A minibinder against a uL30-like protein

The target was the large ribosomal subunit protein uL30-like ferredoxin-like fold domain-containing protein.

Target sequence: MIAIIRIRGQIGLRKDVAETFKRLRLGKKYTCVLIEPTKENLGMISKLRNFAAYGEIDEETKKELIEKRGKKNKDGKLKPFFRLHPPRGGIKSKVHFPKGILGDNKEKINDLIRRML

Starting binder: DRMFIRRLKRKARRTKSRSLKRHYRTLYRQAKMGADTYDELEAEGGDEDDDDEDEKFGVDWEEMYDDVLEYIDENVRSKSDRRQLRRTVRESQQ

This is the structural model for those sequences.
């Protein structure tokens, strides 16, 4: 299971990237979604390499995310997105992992998620 | 609101400093592109729950101001240019 966190905001956003964010329900900065690593989903993630942080979420982090940030819709079902806080300690750099936050953070996405709960 | 974008355009026209003028022009283009893209996608609609502020996919002006401030800090090396540009954003936040 892959977690995606939107890092870049609205300025300079071209339609292709913005459409991908809309399809993934990443409507606002620091929103997080959890998706299965299907071919289609990996294709969408590749468009977000310069705009989002992503990586493989473990079960412990997923449980904590749902507990702390989970919201339910009118039907009592968990909403497909999570609003996170800006990361504690700030963002070191908006270059690609490992020097910065963007792109595939691999298993370190779990540490980032916990900094944003 | 789009008054911020109009202010950036006006500053780009009025400013005499060549570097500062270029920065205002760039901020105008970036902000306008983002706002226009979001307005287009919002007008297309979707199956989003309109009651859910967190689900709405549209221009968020508080986020837009923060994005421009980040752009300034990341891309403008001159301290005096950064100061003037940031002032323009803060005036719009009022």
């Amino acid at each position: 299971m892959i977690a995606i966190i939107r890092i870049r905001g609205q300025i300079g956003l071209r339609k292709d990237v913005a459409e991908t964010f809309k399809r993934l329900r990443l409507g606002k900065k620091y929103t997080c979604v959890l998706i299965e690593p299907t071919k289609e989903n990996l294709g969408m993630i590749s468009k977000l390499r310069n705009f989002a942080a992503y990586g493989e979420i473990d079960e412990e982090t997923k449980k904590e995310l749902i507990e702390k940030r989970g919201k339910k819709n009118k039907d009592g079902k968990l909403k497909p997105f999570f609003r996170l806080h800006p990361p504690r300690g700030g963002i070191k750099s908006k270059v690609h992992f490992p020097k910065g936050i963007l792109g595939d953070n691999k298993e370190k996405i779990n540490d980032l998620i916990r900094r944003m709960l | 609101d789009r008054m911020f974008i109009r202010r950036l355009k006006r500053k780009a026209r009025r400013t005499k400093s060549r570097s500062l003028k270029r920065h205002y022009r760039t901020l105008y283009r970036q902000a306008k592109m983002g706002a226009d893209t979001y307005d287009e996608l919002e007008a297309e609609g979707g199956d989003e729950d309109d009651d859910d502020e967190d689900e709405k996919f549209g221009v968020d002006w508080e986020e837009m101001y923060d994005d421009v401030l980040e752009y300034i800090d990341e891309n403008v090396r001159s301290k005096s240019d950064r100061r003037q540009l940031r002032r323009t954003v803060r005036e719009s936040q009022q």

Every structure and every judgement of binding below came from computation, and none was measured.

The first candidate made Q30S/V68A in the starting binder, the initial template. Q30, in helix 2, hydrogen-bonded to target G12, and V68, in helix 3, grazed target I11. The predicted effect was neutral. S30 kept the backbone bond to G12 and leaned on I11, suggesting that the glutamine's side-chain bond was dispensable.

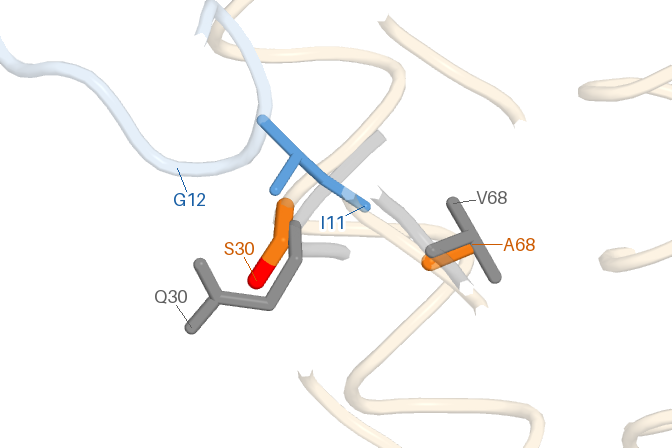
Q30S/V68A beside target I11 and G12, with old side chains gray, new ones orange and target residues blue. Throughout, dashed lines are the polar contacts of just the one model drawn; the text counts only contacts that most of the models share.

In G45W/D67I, the loop glycine had bonded through its backbone to target K22. D67, in helix 3, had lain against target G9 and I11, bonded to the Q10 backbone and paired with K29. The candidate ranked far lower, and no reliable pose emerged. Isoleucine cannot make the aspartate's polar contacts, a plausible cause, though the bulky tryptophan may have contributed.

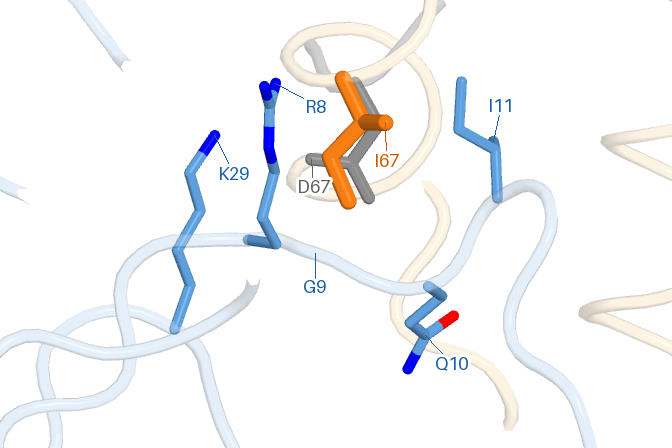
D67I laid onto the template's pose, with target R8, G9, Q10, I11 and K29.

Y38M/E55R replaced a helix 2 tyrosine that bonded to target R6 and touched Q10 and L13, and a loop glutamate resting on target F81. The rank was essentially unchanged. M38 retained only Q10, while R55 lay against target R25 despite their like charges. Neither original side chain appeared essential.

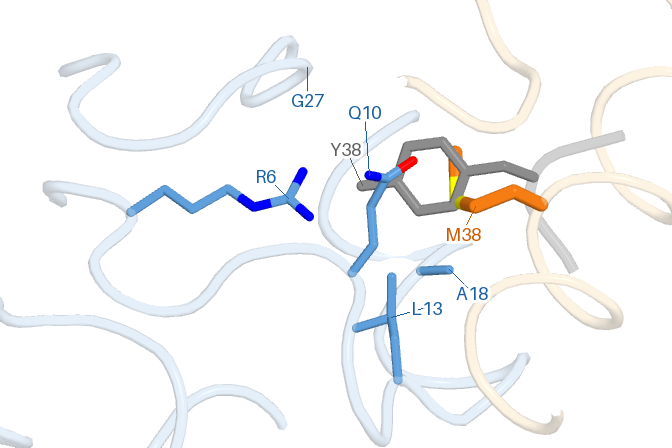
Y38M with target R6, Q10, L13, A18 and G27.

H23R/E55D changed that same glutamate and a helix 2 histidine with no lasting target contact. The pair was predicted to improve binding and became the template. D55 kept F81 and added a salt bridge to target R25, and binder E48 reached target K22. The shorter acid probably suited this basic patch, although R23, still without a partner, could have helped indirectly.

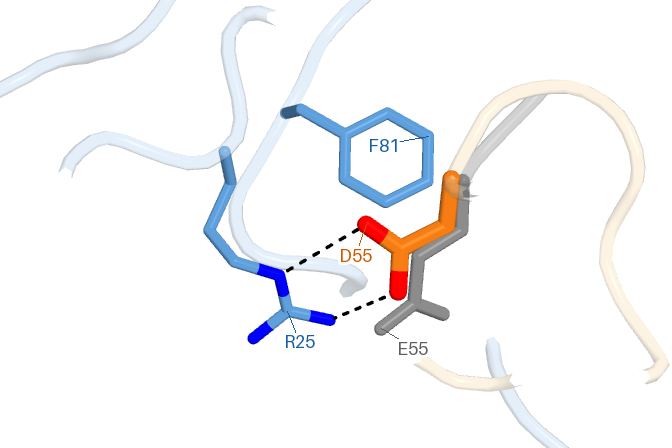
E55D with target R25 and F81.

E53Q/F57I altered the loop, where E53 brushed target K28 and F57 sat against the target surface around K22 and G27. The modelled interface deteriorated sharply. Neither new residue held a contact, and the binder shifted, losing helix 2 bonds to the backbone of target G12 and L13. The flat ring may have been an anchor that branched isoleucine could not replace.

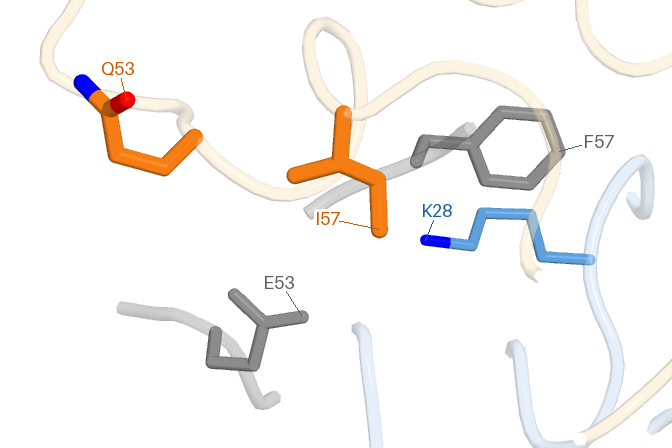
E53Q/F57I near target K28, with the template laid onto the new pose.

E44Q/D55G exchanged two acids. E44, in helix 2, paired with target K15 while lying near the like-charged E19, and D55 engaged target R25 and F81. The predicted effect was negative. Q44 only skimmed target K22, and G55 had no steady partner. The lost contacts apparently outweighed any relief of repulsion.

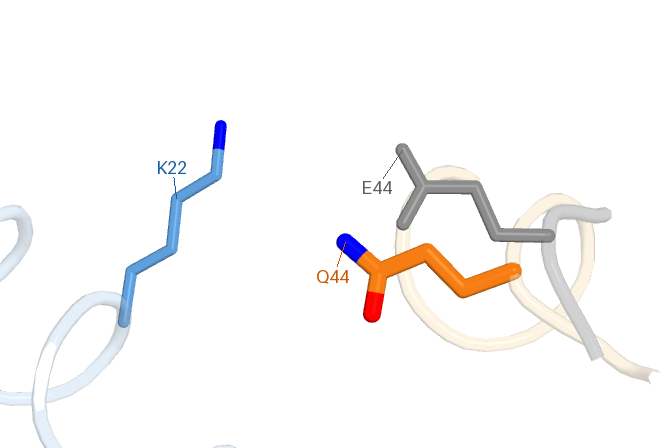
E44Q near target K22, with the template laid onto the new pose.

In A31I/D52S, the helix 2 alanine had lightly touched target I11, and the loop aspartate had formed a salt bridge with target K79. This was expected to reduce affinity greatly. I31 gained no packing, S52 lost the bridge, and the pose moved. Either the missing charge or added bulk in the helix could have been responsible.

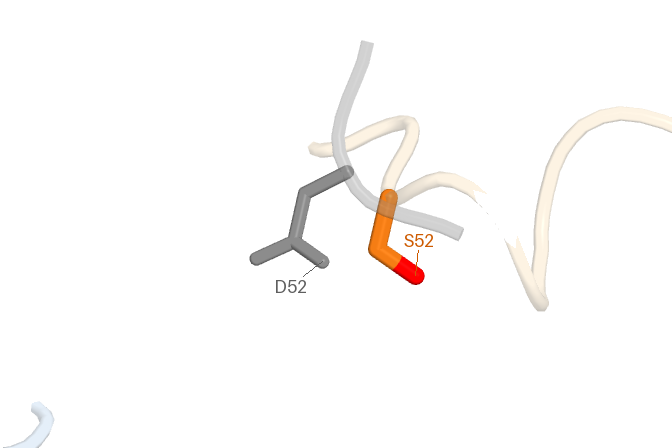
D52S with the template laid onto the new pose and no target residue close enough to draw.

Q30Y/L41W placed aromatic residues in helix 2. Q30 had bonded to target G12, while L41 had covered target K15, A18 and E19 and bonded through its backbone to K22. The candidate ranked lower. Y30 lay on target I11 and G12, W41 moved to K22 and G27, and binder M33 and T37 lost contacts. The large rings probably disturbed the seating of the helix.

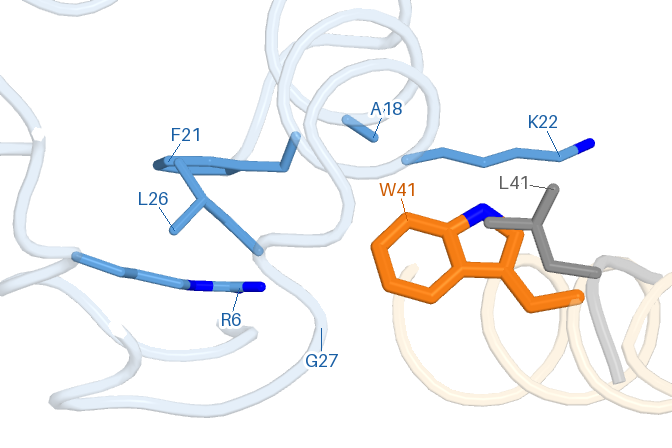
L41W among target R6, A18, F21, K22, L26 and G27, with the template laid onto the new pose.

G34P/E63L replaced a helix 2 glycine at the edge of target Q10, G12 and L13, and a helix 3 glutamate bonded to target Q10 and the K29 backbone. It was predicted to impair binding severely, and the binder could not be placed with confidence. Proline tends to break helices and a leucine side chain cannot hydrogen-bond, so either could explain the result.

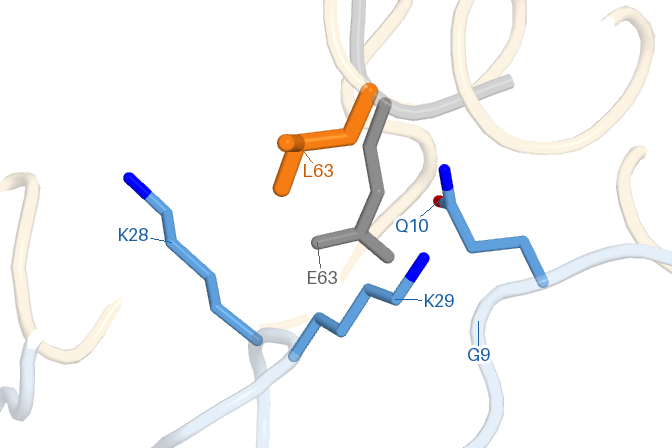
E63L with target G9, Q10, K28 and K29.

G46D/M64L involved two marginal contacts, loop G46 with target K22 and helix 3 M64 with target Q10 and I11. The modelled interface deteriorated. D46 paired with target R25 and L64 settled on I11, but the binder shifted and helix 2 lost contacts with target G12 and L13. The local gains seemed to come at the expense of the overall fit.

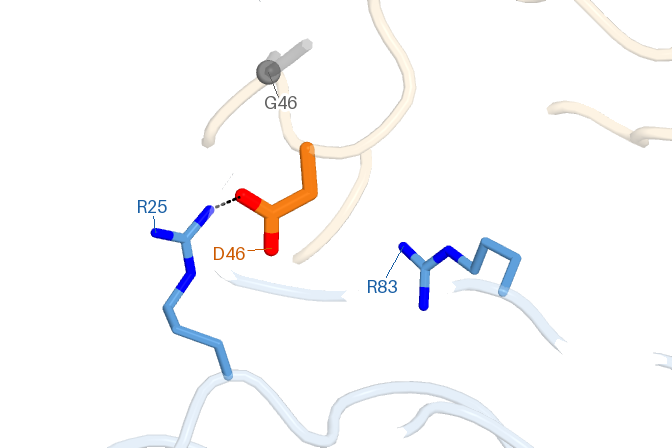
G46D near target R25 and R83, with the template laid onto the new pose.

G45Q/D55Y changed the glycine bonded to target K22 and the aspartate engaging target R25 and F81. Predicted binding stayed about level, and the template was retained. Q45 rested on K22, while Y55 spread across target R25, K79 and F81. Broader packing may have compensated for the salt bridge, something glycine at position 55 could not offer.

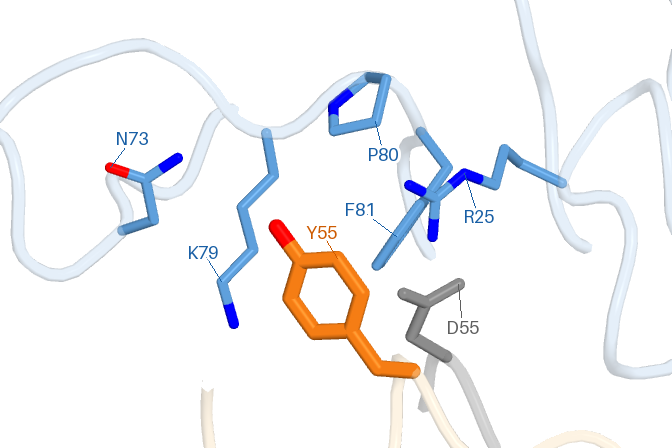
D55Y with target R25, N73, K79, P80 and F81.

In G34A/T37I, both in helix 2, the glycine had only skirted target Q10, G12 and L13, while the threonine had bonded to the L13 backbone and touched K15. The candidate ranked higher and became the template. A34 fitted against Q10 and I37 kept K15. Binder Q30 and M33 gave up contacts with G12, while Q30 and V68 closed on target I11. Nonpolar packing, perhaps aided by alanine's preference for helices, seemed to repay the lost hydrogen bonds.

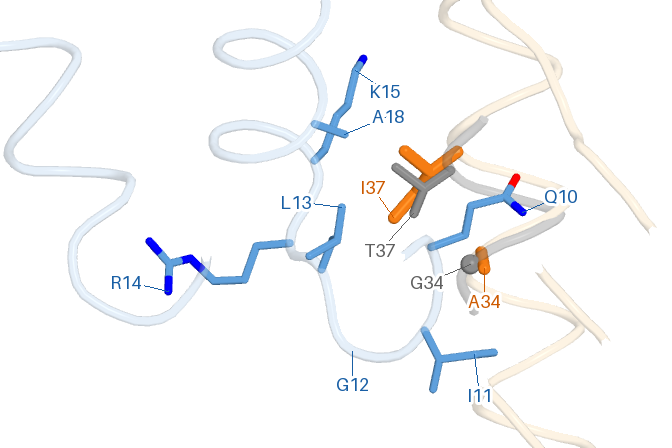
G34A/T37I with target Q10 through K15 and A18.

D47Q/E74Y replaced a loop acid that grazed target R25 and a helix 3 acid that bridged target R8 and K94. The substitutions were expected to reduce affinity. Neither new side chain found a steady partner, and binder E44 lost its bridge to target K15. Removing the charge at position 74 was the likelier cause, since D47 had made so little contact.

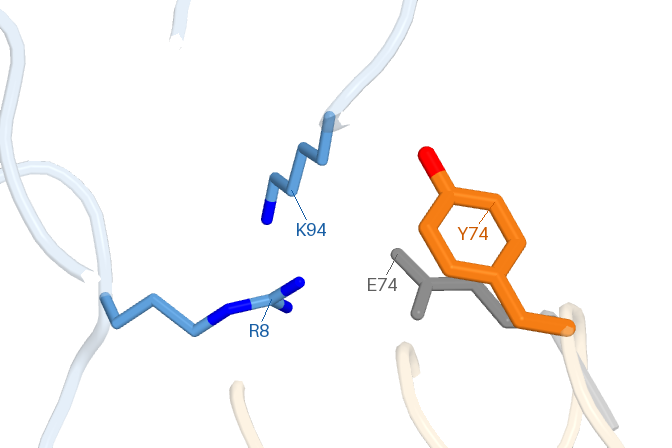
E74Y with target R8 and K94.

A34Y/E74S changed the alanine against target Q10 and, again, the glutamate paired with target R8 and K94. The predicted effect was strongly negative. Y34 bonded to target R6 and touched Q10 and L13, but S74 made no lasting contact, and binder E40 and E44 lost contacts with target K15. Bulk at position 34 may have compounded the missing salt bridges.

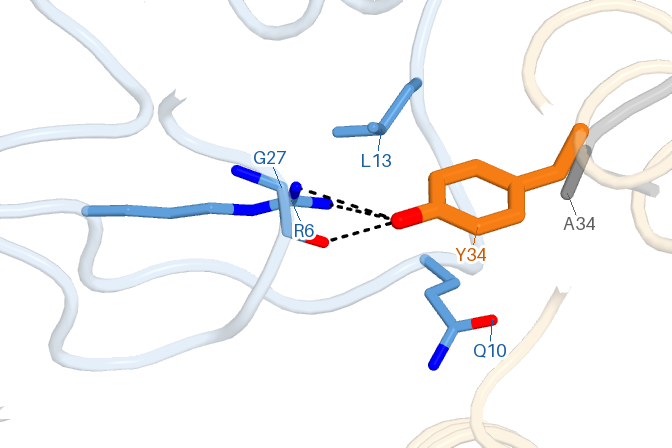
A34Y among target R6, Q10, L13 and G27, with the template laid onto the new pose.

In D49A/F57M, the loop aspartate had scarcely reached target R25, and the phenylalanine had lain on target K22 and G27. This pair was predicted to impair binding. A49 had no steady contact, M57 kept only K22, and binder G45, E48 and D54 also lost interactions. As with isoleucine, a side chain without the ring seemed less able to position the loop.

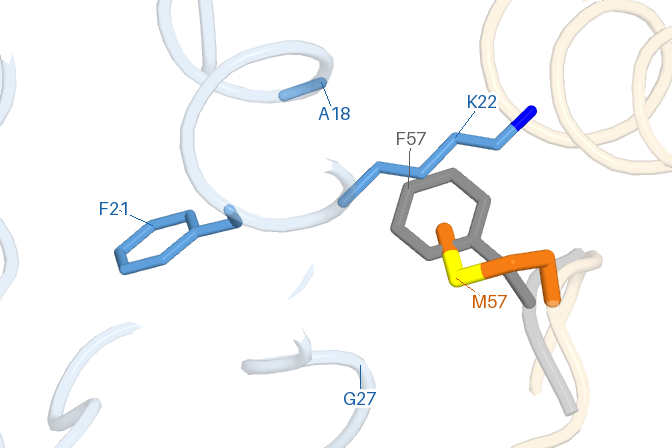
F57M with target A18, F21, K22 and G27.

M64V/E74Q altered helix 3, where M64 pressed on target I11 and E74 held target R8 and K94. The candidate ranked far lower and yielded no dependable pose, so there were no contacts to interpret. Glutamine lacks glutamate's charge, and valine is shorter than methionine and less suited to helices, so both may have mattered.

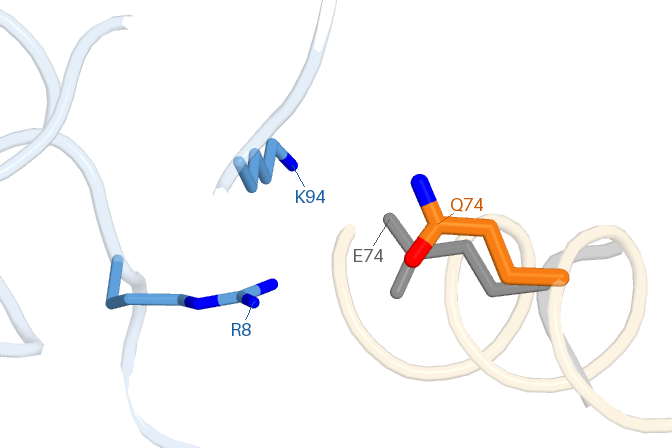
E74Q laid onto the template's pose, with target R8 and K94.

Q30L/D81N replaced the glutamine now resting on target I11 and a helix 4 aspartate with no lasting target contact. The modelled interface improved, and both substitutions were kept. L30 stayed on I11 and N81 remained unengaged. Binder E48 gained a salt bridge to target K22 and binder E63 reached target K28, while binder Y38 left target L13. Leucine was plausibly a better match for nonpolar I11, though its effect was not isolated.

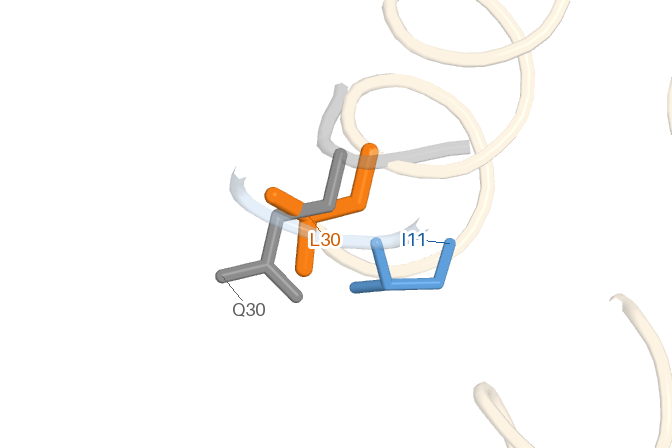
Q30L with target I11.

This candidate was the best overall. It carried H23R/Q30L/G34A/T37I/E55D/D81N, had a confidently predicted interface and ranked far higher than the starting binder.

Final binder: DRMFIRRLKRKARRTKSRSLKRRYRTLYRLAKMAADIYDELEAEGGDEDDDDEDDKFGVDWEEMYDDVLEYIDENVRSKSNRRQLRRTVRESQQ

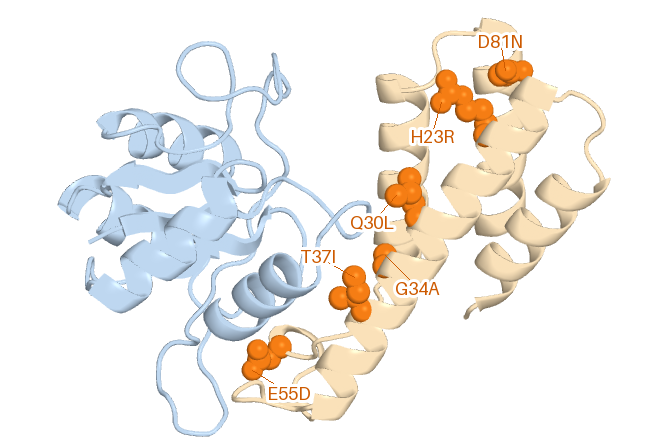
The final complex, with the target pale blue, the binder pale orange and side chains that differ from the start as orange spheres.

The predictions favored a binder that combined compact nonpolar packing with acids facing the target's lysines and arginines. Binder L30, M64 and V68 gathered on target I11, a small A34 met target Q10, I37 and L41 lay along the target helix from K15 to E19, and aromatic F57 covered target K22 and G27. In binder helix 3, D67, E70 and E74 served the target patch of R8, K29 and K94. Binder E40 and E44 paired with target K15, while loop E48, D52, D55 and D60 paired with target K22, K79, R25 and K28, respectively. Position 55 also appeared to accept tyrosine, and position 38 methionine.

Because substitutions came in pairs, each lesson about a single position remained an inference. Within that limit, the predictions argued against removing the acids at binder positions 52, 63, 67 and especially 74, giving up the ring at 57, or shortening M64. They also disfavored proline at 34 and large rings at 30, 34 or 41, preferring modest aliphatic side chains on that face of helix 2.